# Designing a minibinder against Vibrionaceae FliJ

A tyrosine stands on the helical surface of the flagellar protein FliJ from Vibrionaceae, with a second tyrosine and a phenylalanine nearby. Our 65-residue minibinder lays its first helix across these rings. All structures and outcomes here are computed predictions, with no assay behind them.

Target sequence: MADSAMDLLLERAKSDEQNAQLALVAAQQELEGYRRQLEQIEQYRFDYCKQMTARGQQGLSASNYGHLNRFIVQLDETLAKQRQAATSFEQKVEDCRIYWHDCREKYRALEWLCEKRKNEEKKRAEKIEQKQMDEFATLSYFRQLQKKSNLA

Starting binder: SKFELKMLKYRLLLNRAYLAGDKEKKKELIELIKEAIEIFEKNGDDDESVKSIAKASKEAIKMVQ

Computed backbone of the complex, before any changes:
């Protein structure tokens, strides 16, 4: 009964640790994907500015130039907000790492405790068996002595 | 958010296609932007900043047409 409950706790702790690891990997992948998208947009912005300069030399209207410049301002404002939002992804990764570490420590501690208890139970069983065998040998010895005395 | 970055990328590429006079790329990007907005609207949950970006993206399409 106690061994069955302990086995369930160990199995649950192992599952919790594995699920925490999966969550950490997922959070890392989300952060990496977010960073990669930001880098790609920054590269596209560089190319856009080059194209705008080249087209302006070909005689863009003041209205068209103003529209395209307003987009650059909006783009830069949005990029600044999205770089700030990256810290939220970074915090999620750190939160997942802390939680996974805690789950791993709980699993290792419970695994060690279960192993220690099994070893102690094995040692107790061996002592009881040895004591019973010693008692049997003592009783057998006295019965042999009684047989010799009766014959004598 | 992933939607905000995706729409920002598409709007940037749309303006680049407009500047280059690439009508085929412009048409392709307009369709991609419309498709992304439809997926967002089907999901039903609204983030105010995502709604604002969807509106700005629809206006960006009008400005290059």
């Amino acid at each position: 009964m106690a061994d069955s409950a302990m086995d369930l706790l160990l199995e649950r702790a192992k599952s919790d640790e594995q699920n925490a690891q999966l969550a950490l990997v997922a959070a890392q992948q989300e952060l990496e994907g977010y960073r990669r998208q930001l880098e790609q947009i920054e590269q596209y912005r560089f190319d856009y500015c080059k194209q705008m300069t080249a087209r302006g030399q070909q005689g863009l209207s003041a209205s068209n130039y103003g529209h395209l410049n307003r987009f650059i301002v909006q783009l830069d404002e949005t990029l600044a907000k999205q770089r700030q939002a990256a810290t939220s992804f970074e915090q999620k990764v750190e939160d997942c790492r802390i939680y996974w570490h805690d789950c791993r420590e709980k699993y290792r501690a419970l695994e060690w405790l279960c192993e220690k208890r099994k070893n102690e139970e094995k040692k107790r069983a061996e002592k009881i068996e040895q004591k019973q065998m010693d008692e049997f040998a003592t009783l057998s010895y006295f019965r042999q002595l009684q047989k010799k005395s009766n014959l004598a | 958010s992933k939607f905000e970055l995706k729409m920002l990328k598409y709007r940037l590429l749309l303006n680049r296609a407009y500047l280059a006079g690439d009508k085929e790329k412009k048409k392709e990007l307009i369709e991609l932007i419309k498709e992304a907005i439809e997926i967002f609207e089907k999901n039903g949950d609204d983030d105010e900043s995502v709604k604002s970006i969807a509106k700005a993206s629809k206006e960006a399409i009008k400005m290059v047409q």

In the starting model, the binder's Leu5, Leu8, Leu12 and Leu19 form a greasy stripe, running from the target's Tyr34 and Ile41, past Tyr44, Phe71 and Tyr48, to Met52. Every change is made to the binder and judged against the baseline, the best design so far.

## Arginine 11 to lysine, leucine 19 to tyrosine

This design is expected to be a weaker binder. Arg11 lies against the target's Phe71 and hydrogen-bonds to its Gln74, while Leu19 nestles among the target's Tyr48, Met52, Arg55 and Leu68. The variant cannot be placed reliably, and either change could be responsible.

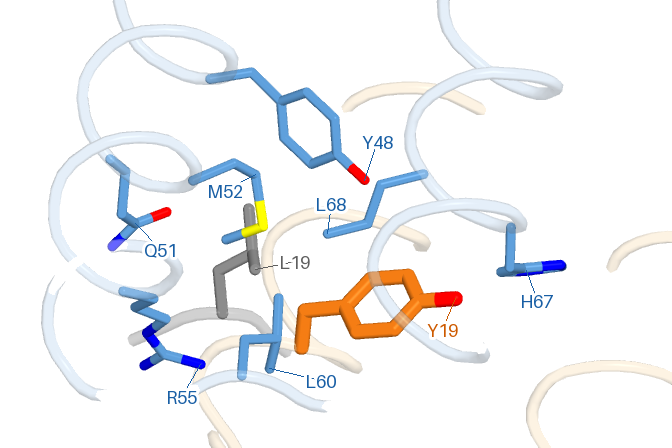
Leucine 19 to tyrosine near the target's Tyr48, Met52 and Leu68, with the old side chain gray, the new one orange and target residues blue. These views use one predicted model apiece and draw its polar contacts as dashes; a bond that most other predictions lack is treated as absent in the text.

## Arginine 11 to histidine, leucine 13 to isoleucine, arginine 16 to lysine, leucine 19 to serine

The prediction is a much weaker binder, with no dependable pose. In the baseline, Leu13 touches the target's Tyr44 and Arg16 forms a salt bridge with its Asp47. Lysine keeps that charge, but serine gives up most of Leu19's hydrophobic surface, one plausible cost among several.

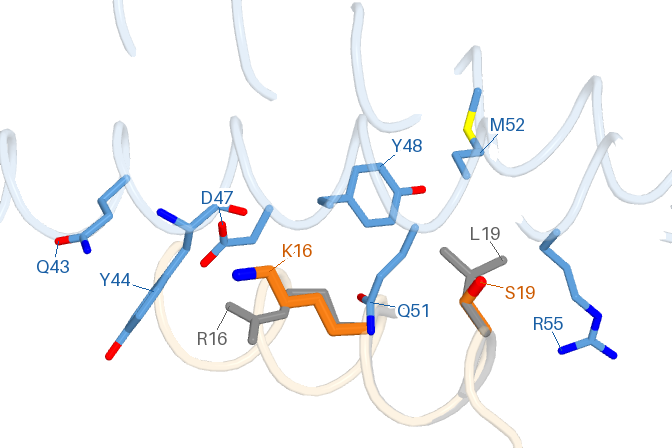
Leucine 19 to serine and arginine 16 to lysine, laid onto the baseline pose by the target's Asp47, Tyr48 and Met52.

## Asparagine 15 to aspartate

Aspartate is expected to weaken binding. Asn15 sits against the target's Tyr48 and Phe71. The new pose is uncertain, but the shape hardly changes, so I suspect the cost of burying a negative charge between aromatic rings.

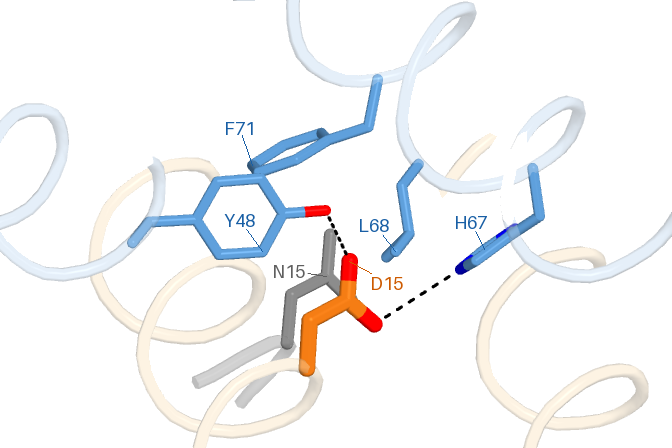
Asparagine 15 to aspartate beside the target's Tyr48 and Phe71.

## Leucine 13 to phenylalanine, asparagine 15 to valine, leucine 19 to tyrosine, alanine 20 to glutamate

Together these should make a far weaker binder. Valine removes the amide next to the target's Tyr48, tyrosine again enlarges position 19, and glutamate replaces an alanine that only grazes the target's Gln51 and Arg55. Without a trustworthy pose, I cannot divide the blame.

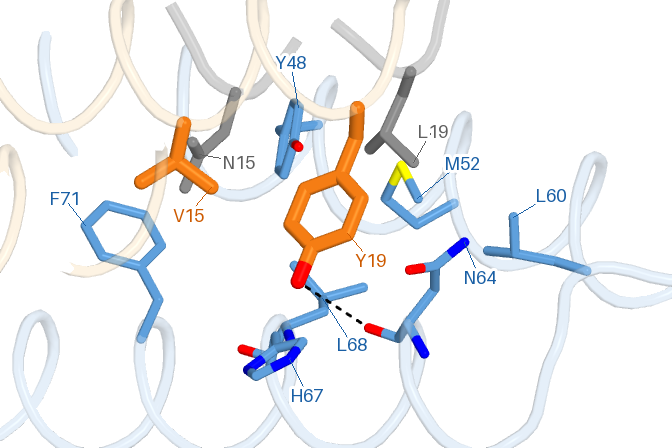
Leucine 19 to tyrosine and asparagine 15 to valine near the target's Tyr48, Leu68 and Phe71.

## Arginine 11 to phenylalanine

We expect a weaker binder, and its placement is unclear. A ring could in principle stack on the target's Phe71, but it cannot replace the hydrogen bond to Gln74. Arginine's long stem and polar tip probably serve both neighbours.

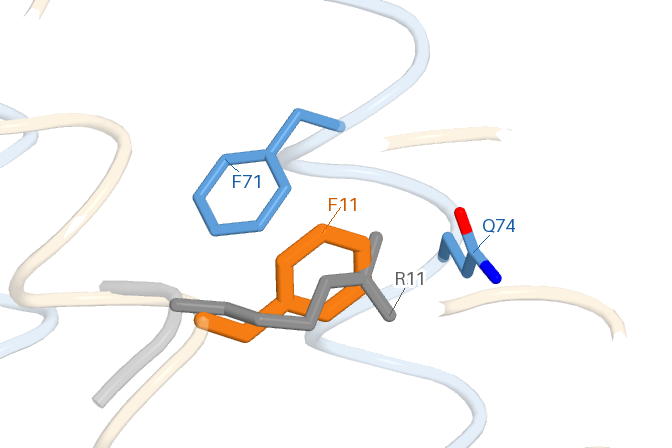
Arginine 11 to phenylalanine by the target's Phe71 and Gln74.

## Leucine 12 to proline

Predicted binding weakens, and no convincing complex emerges. Leu12 is central, touching the target's Tyr44, Arg45, Tyr48, Phe71 and Leu75. Proline has less reach and lacks a backbone NH, so it likely distorts the helix too.

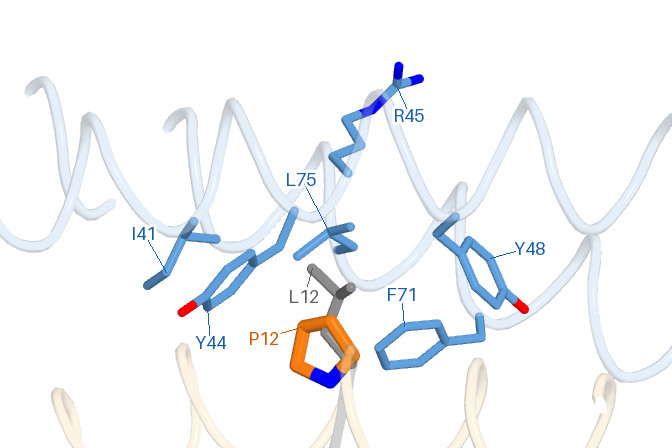
Leucine 12 to proline, laid onto the baseline pose among the target's Tyr44, Tyr48, Phe71 and Leu75.

## Leucine 19 to isoleucine

This design is expected to be a stronger binder and becomes the baseline. Isoleucine keeps the packing against the target's Tyr48, Met52, Arg55 and Leu68 and adds Gln51. The binder's Tyr18 also settles onto the target's Leu60 and Leu68. Branching nearer the backbone apparently suits this patch.

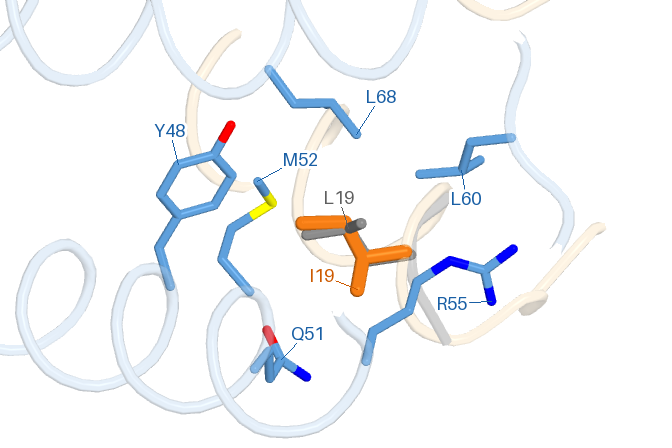
Leucine 19 to isoleucine among the target's Tyr48, Gln51, Met52, Arg55 and Leu68.

## Leucine 8 to histidine, leucine 12 to phenylalanine

The pair gives a weaker predicted binder that finds no firm seat. Leu8 occupies a patch made of the target's Ile41, Leu75, Thr78 and Leu79. Histidine may be too polar there, or phenylalanine too bulky one turn along.

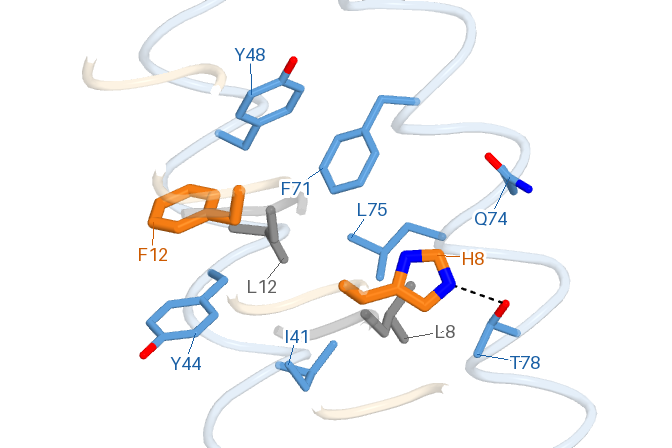
Leucine 8 to histidine and leucine 12 to phenylalanine by the target's Ile41, Phe71 and Leu75.

## Leucine 12 to glutamine

Weaker binding is expected here too. Although the pose is unresolved, glutamine is close to leucine in size, which suggests its amide is unwelcome against the target's Phe71 and Leu75.

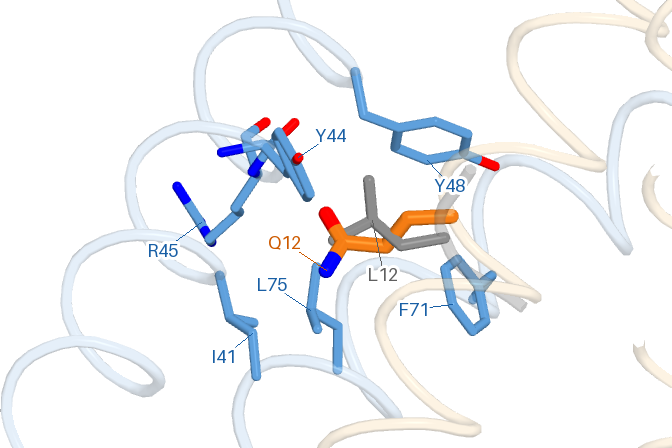
Leucine 12 to glutamine near the target's Tyr44, Phe71 and Leu75.

## Leucine 8 to lysine, arginine 11 to glutamine, leucine 12 to arginine, alanine 20 to valine

This should be a much weaker binder, with no credible docking. Two positive charges replace leucines that share the target's Leu75, one of them beside its Arg45. That is my main suspect, though positions 11 and 20 could contribute.

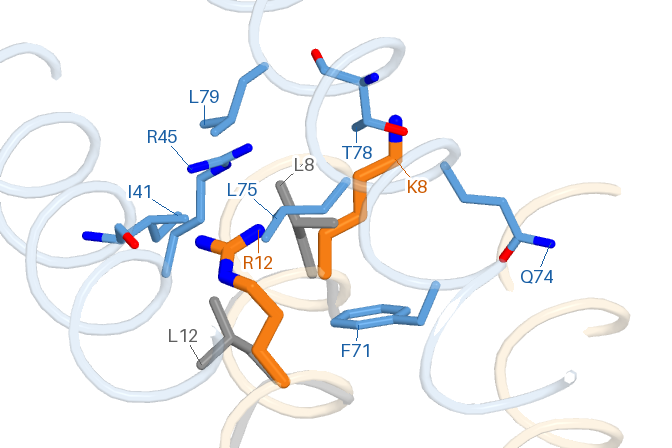
Leucine 12 to arginine and leucine 8 to lysine, laid onto the baseline pose by the target's Ile41, Arg45 and Leu75.

## Leucine 12 to isoleucine, serine 49 to aspartate, lysine 55 to alanine, alanine 56 to glycine

The result is expected to be a stronger binder, and all four changes carry forward. Ile12 holds the target's Tyr44, Phe71 and Leu75 but releases Arg45. On the binder's third helix, Asp49 makes a salt bridge to the target's Lys81, which serine only brushed. The binder's Asn15 also gains a hydrogen bond to the target's Tyr48. Binder positions 55 and 56 make no lasting contact. The new polar bonds could explain the gain, but no change is isolated.

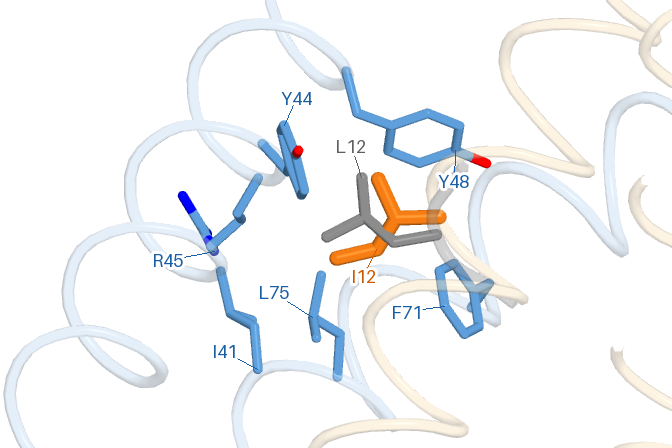
Leucine 12 to isoleucine among the target's Tyr44, Arg45, Phe71 and Leu75.

## Isoleucine 19 to arginine

Predicted binding falls sharply, and the pose becomes unreliable. A long cation replaces a compact side chain resting on the target's Met52 and Leu68, probably spoiling that packing and repelling its Arg55.

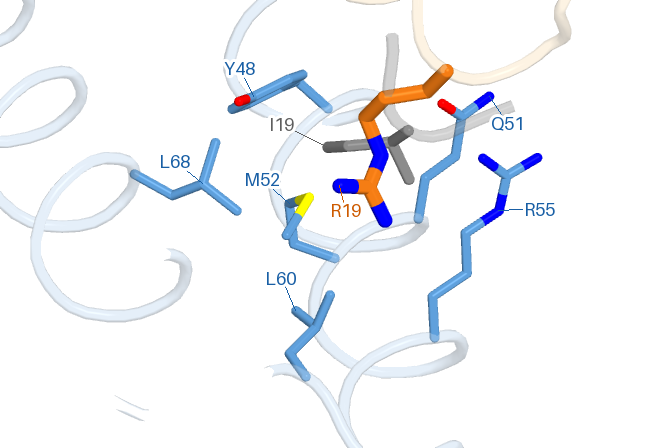
Isoleucine 19 to arginine beside the target's Met52, Arg55 and Leu68.

## Glutamate 4 to phenylalanine, lysine 9 to glycine, tyrosine 18 to arginine, alanine 20 to serine

A far weaker binder is expected, with no settled placement. In the baseline, Glu4 hydrogen-bonds to the target's Gln82, Lys9 leans on its Tyr44, and Tyr18 meets its Leu60, Asn64 and Leu68. All three are disturbed at once, and glycine may also loosen the helix.

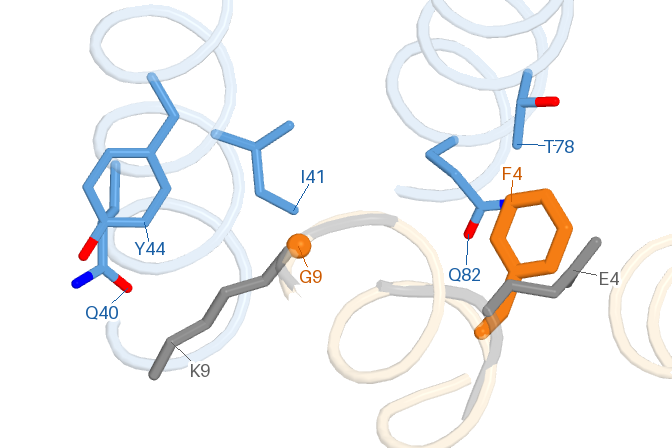
Glutamate 4 to phenylalanine and lysine 9 to glycine, laid onto the baseline pose near the target's Gln82 and Tyr44.

## Leucine 13 to phenylalanine, isoleucine 53 to leucine

This pair is expected to make a stronger binder and joins the baseline. Phe13 meets the target's Tyr44 as leucine did, now ring against ring, while position 53 loses a glancing touch on the target's Thr78. The binder's Asp49 packs against the target's Lys81, but Tyr18 loses its packing and Ile19 a backbone hydrogen bond to the target's Arg55. These mixed contacts do not clearly explain the gain.

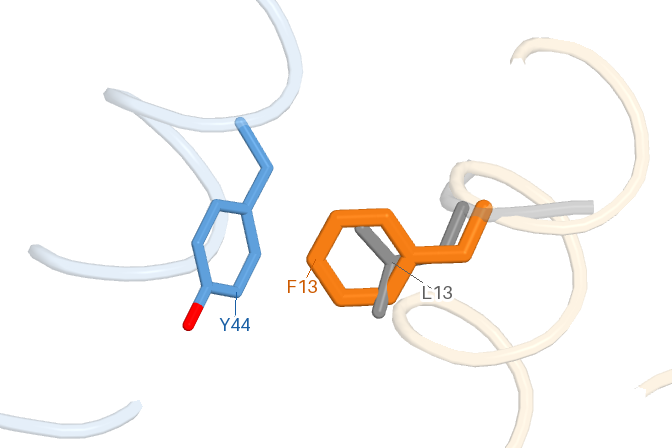
Leucine 13 to phenylalanine against the target's Tyr44.

## Serine 1 to methionine

Methionine strengthens predicted binding and is kept. Serine's backbone hydrogen-bonded to the target's Gln82, whereas methionine lies against its Gln37. The binder's Lys2 takes over from Glu4 in bonding to Gln82, Leu5 trades the target's Gln37 for Leu38, and Leu8 gains packing on its Ile41. This end of the helix seems to settle into better hydrophobic contact.

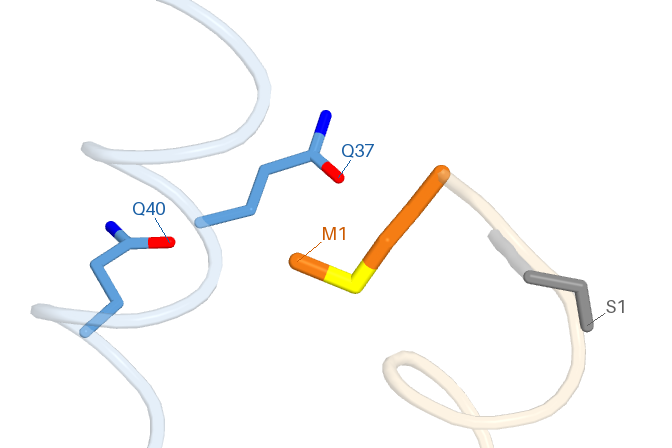
Serine 1 to methionine by the target's Gln37 and Gln40, with the old binder laid onto the new pose.

## Glutamate 4 to leucine, leucine 8 to methionine, arginine 16 to tryptophan, methionine 63 to asparagine

We expect a much weaker binder. Met8 keeps leucine's partners, but Leu4 scarcely reaches the target's Gln82, and Trp16 loses arginine's hydrogen bonds to its Gln51. Asn63 gains a hydrogen bond to the target's His67 while leaving Asn64 and Leu68. The new contacts made by the binder's Met1, Lys2 and Leu5 also disappear, so the cost may be spread widely.

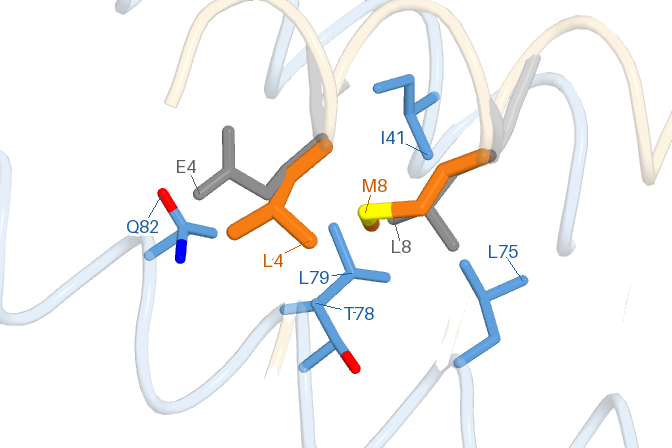
Leucine 8 to methionine and glutamate 4 to leucine by the target's Ile41, Leu75, Leu79 and Gln82.

## Glutamate 4 to glutamine, isoleucine 12 to leucine

This design is expected to be a weaker binder. Gln4 still touches the target's Gln82, Leu12 regains its Arg45, and the binder's Arg16 recovers the salt bridge to the target's Asp47. The contacts do not account for the decline, and either change could cause it.

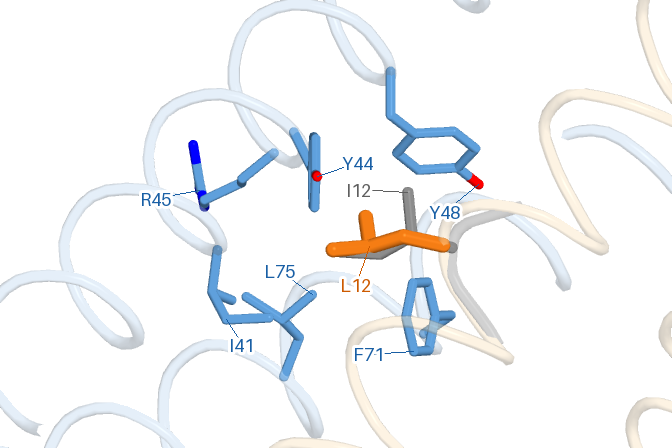
Isoleucine 12 to leucine among the target's Tyr44, Arg45, Tyr48 and Phe71.

## What FliJ wants from a binder

The best design is the one that introduced Met1. It also carries Ile12, Phe13, Ile19, Asp49, Leu53, Ala55 and Gly56. Its interface is modelled with confidence, and it is expected to be a far stronger binder than the start.

Final binder: MKFELKMLKYRIFLNRAYIAGDKEKKKELIELIKEAIEIFEKNGDDDEDVKSLAAGSKEAIKMVQ

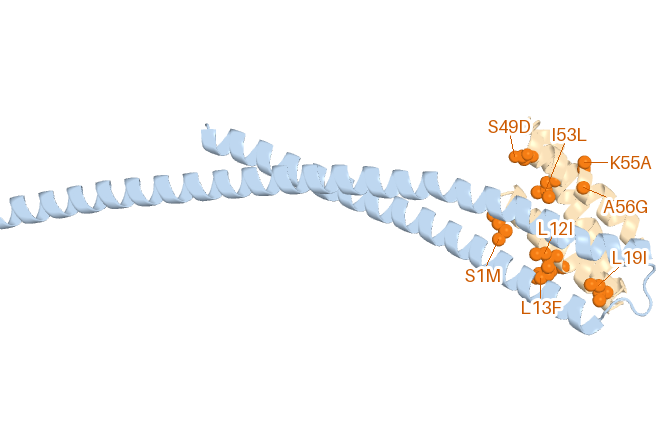
The final complex, with the target pale blue, the binder pale orange and side chains that differ from the start as orange spheres.

The predictions favor an unbroken helix with an aliphatic stripe: leucines at binder positions 5 and 8 over the target's Ile41, and isoleucines at 12 and 19 on either side of its Tyr48. Methionine at 1 extends the interface to the target's Gln37. Of the retained changes, only those at 1 and 19 were tested alone.

Around that stripe, they favor keeping the binder's Arg11 for the target's Phe71 and Gln74, neutral Asn15 for Tyr48, and Arg16 for Asp47 and Gln51. The binder's Phe13, Tyr18, Asp49 and Met63 fill out the edges against the target's Tyr44, Leu60, Lys81 and His67 respectively, though their separate worth is untested.

The predictions argue against proline or glutamine at 12, arginine at 19, aspartate at 15 and phenylalanine at 11. Rings or charges elsewhere in the stripe also fared poorly, though always alongside other changes.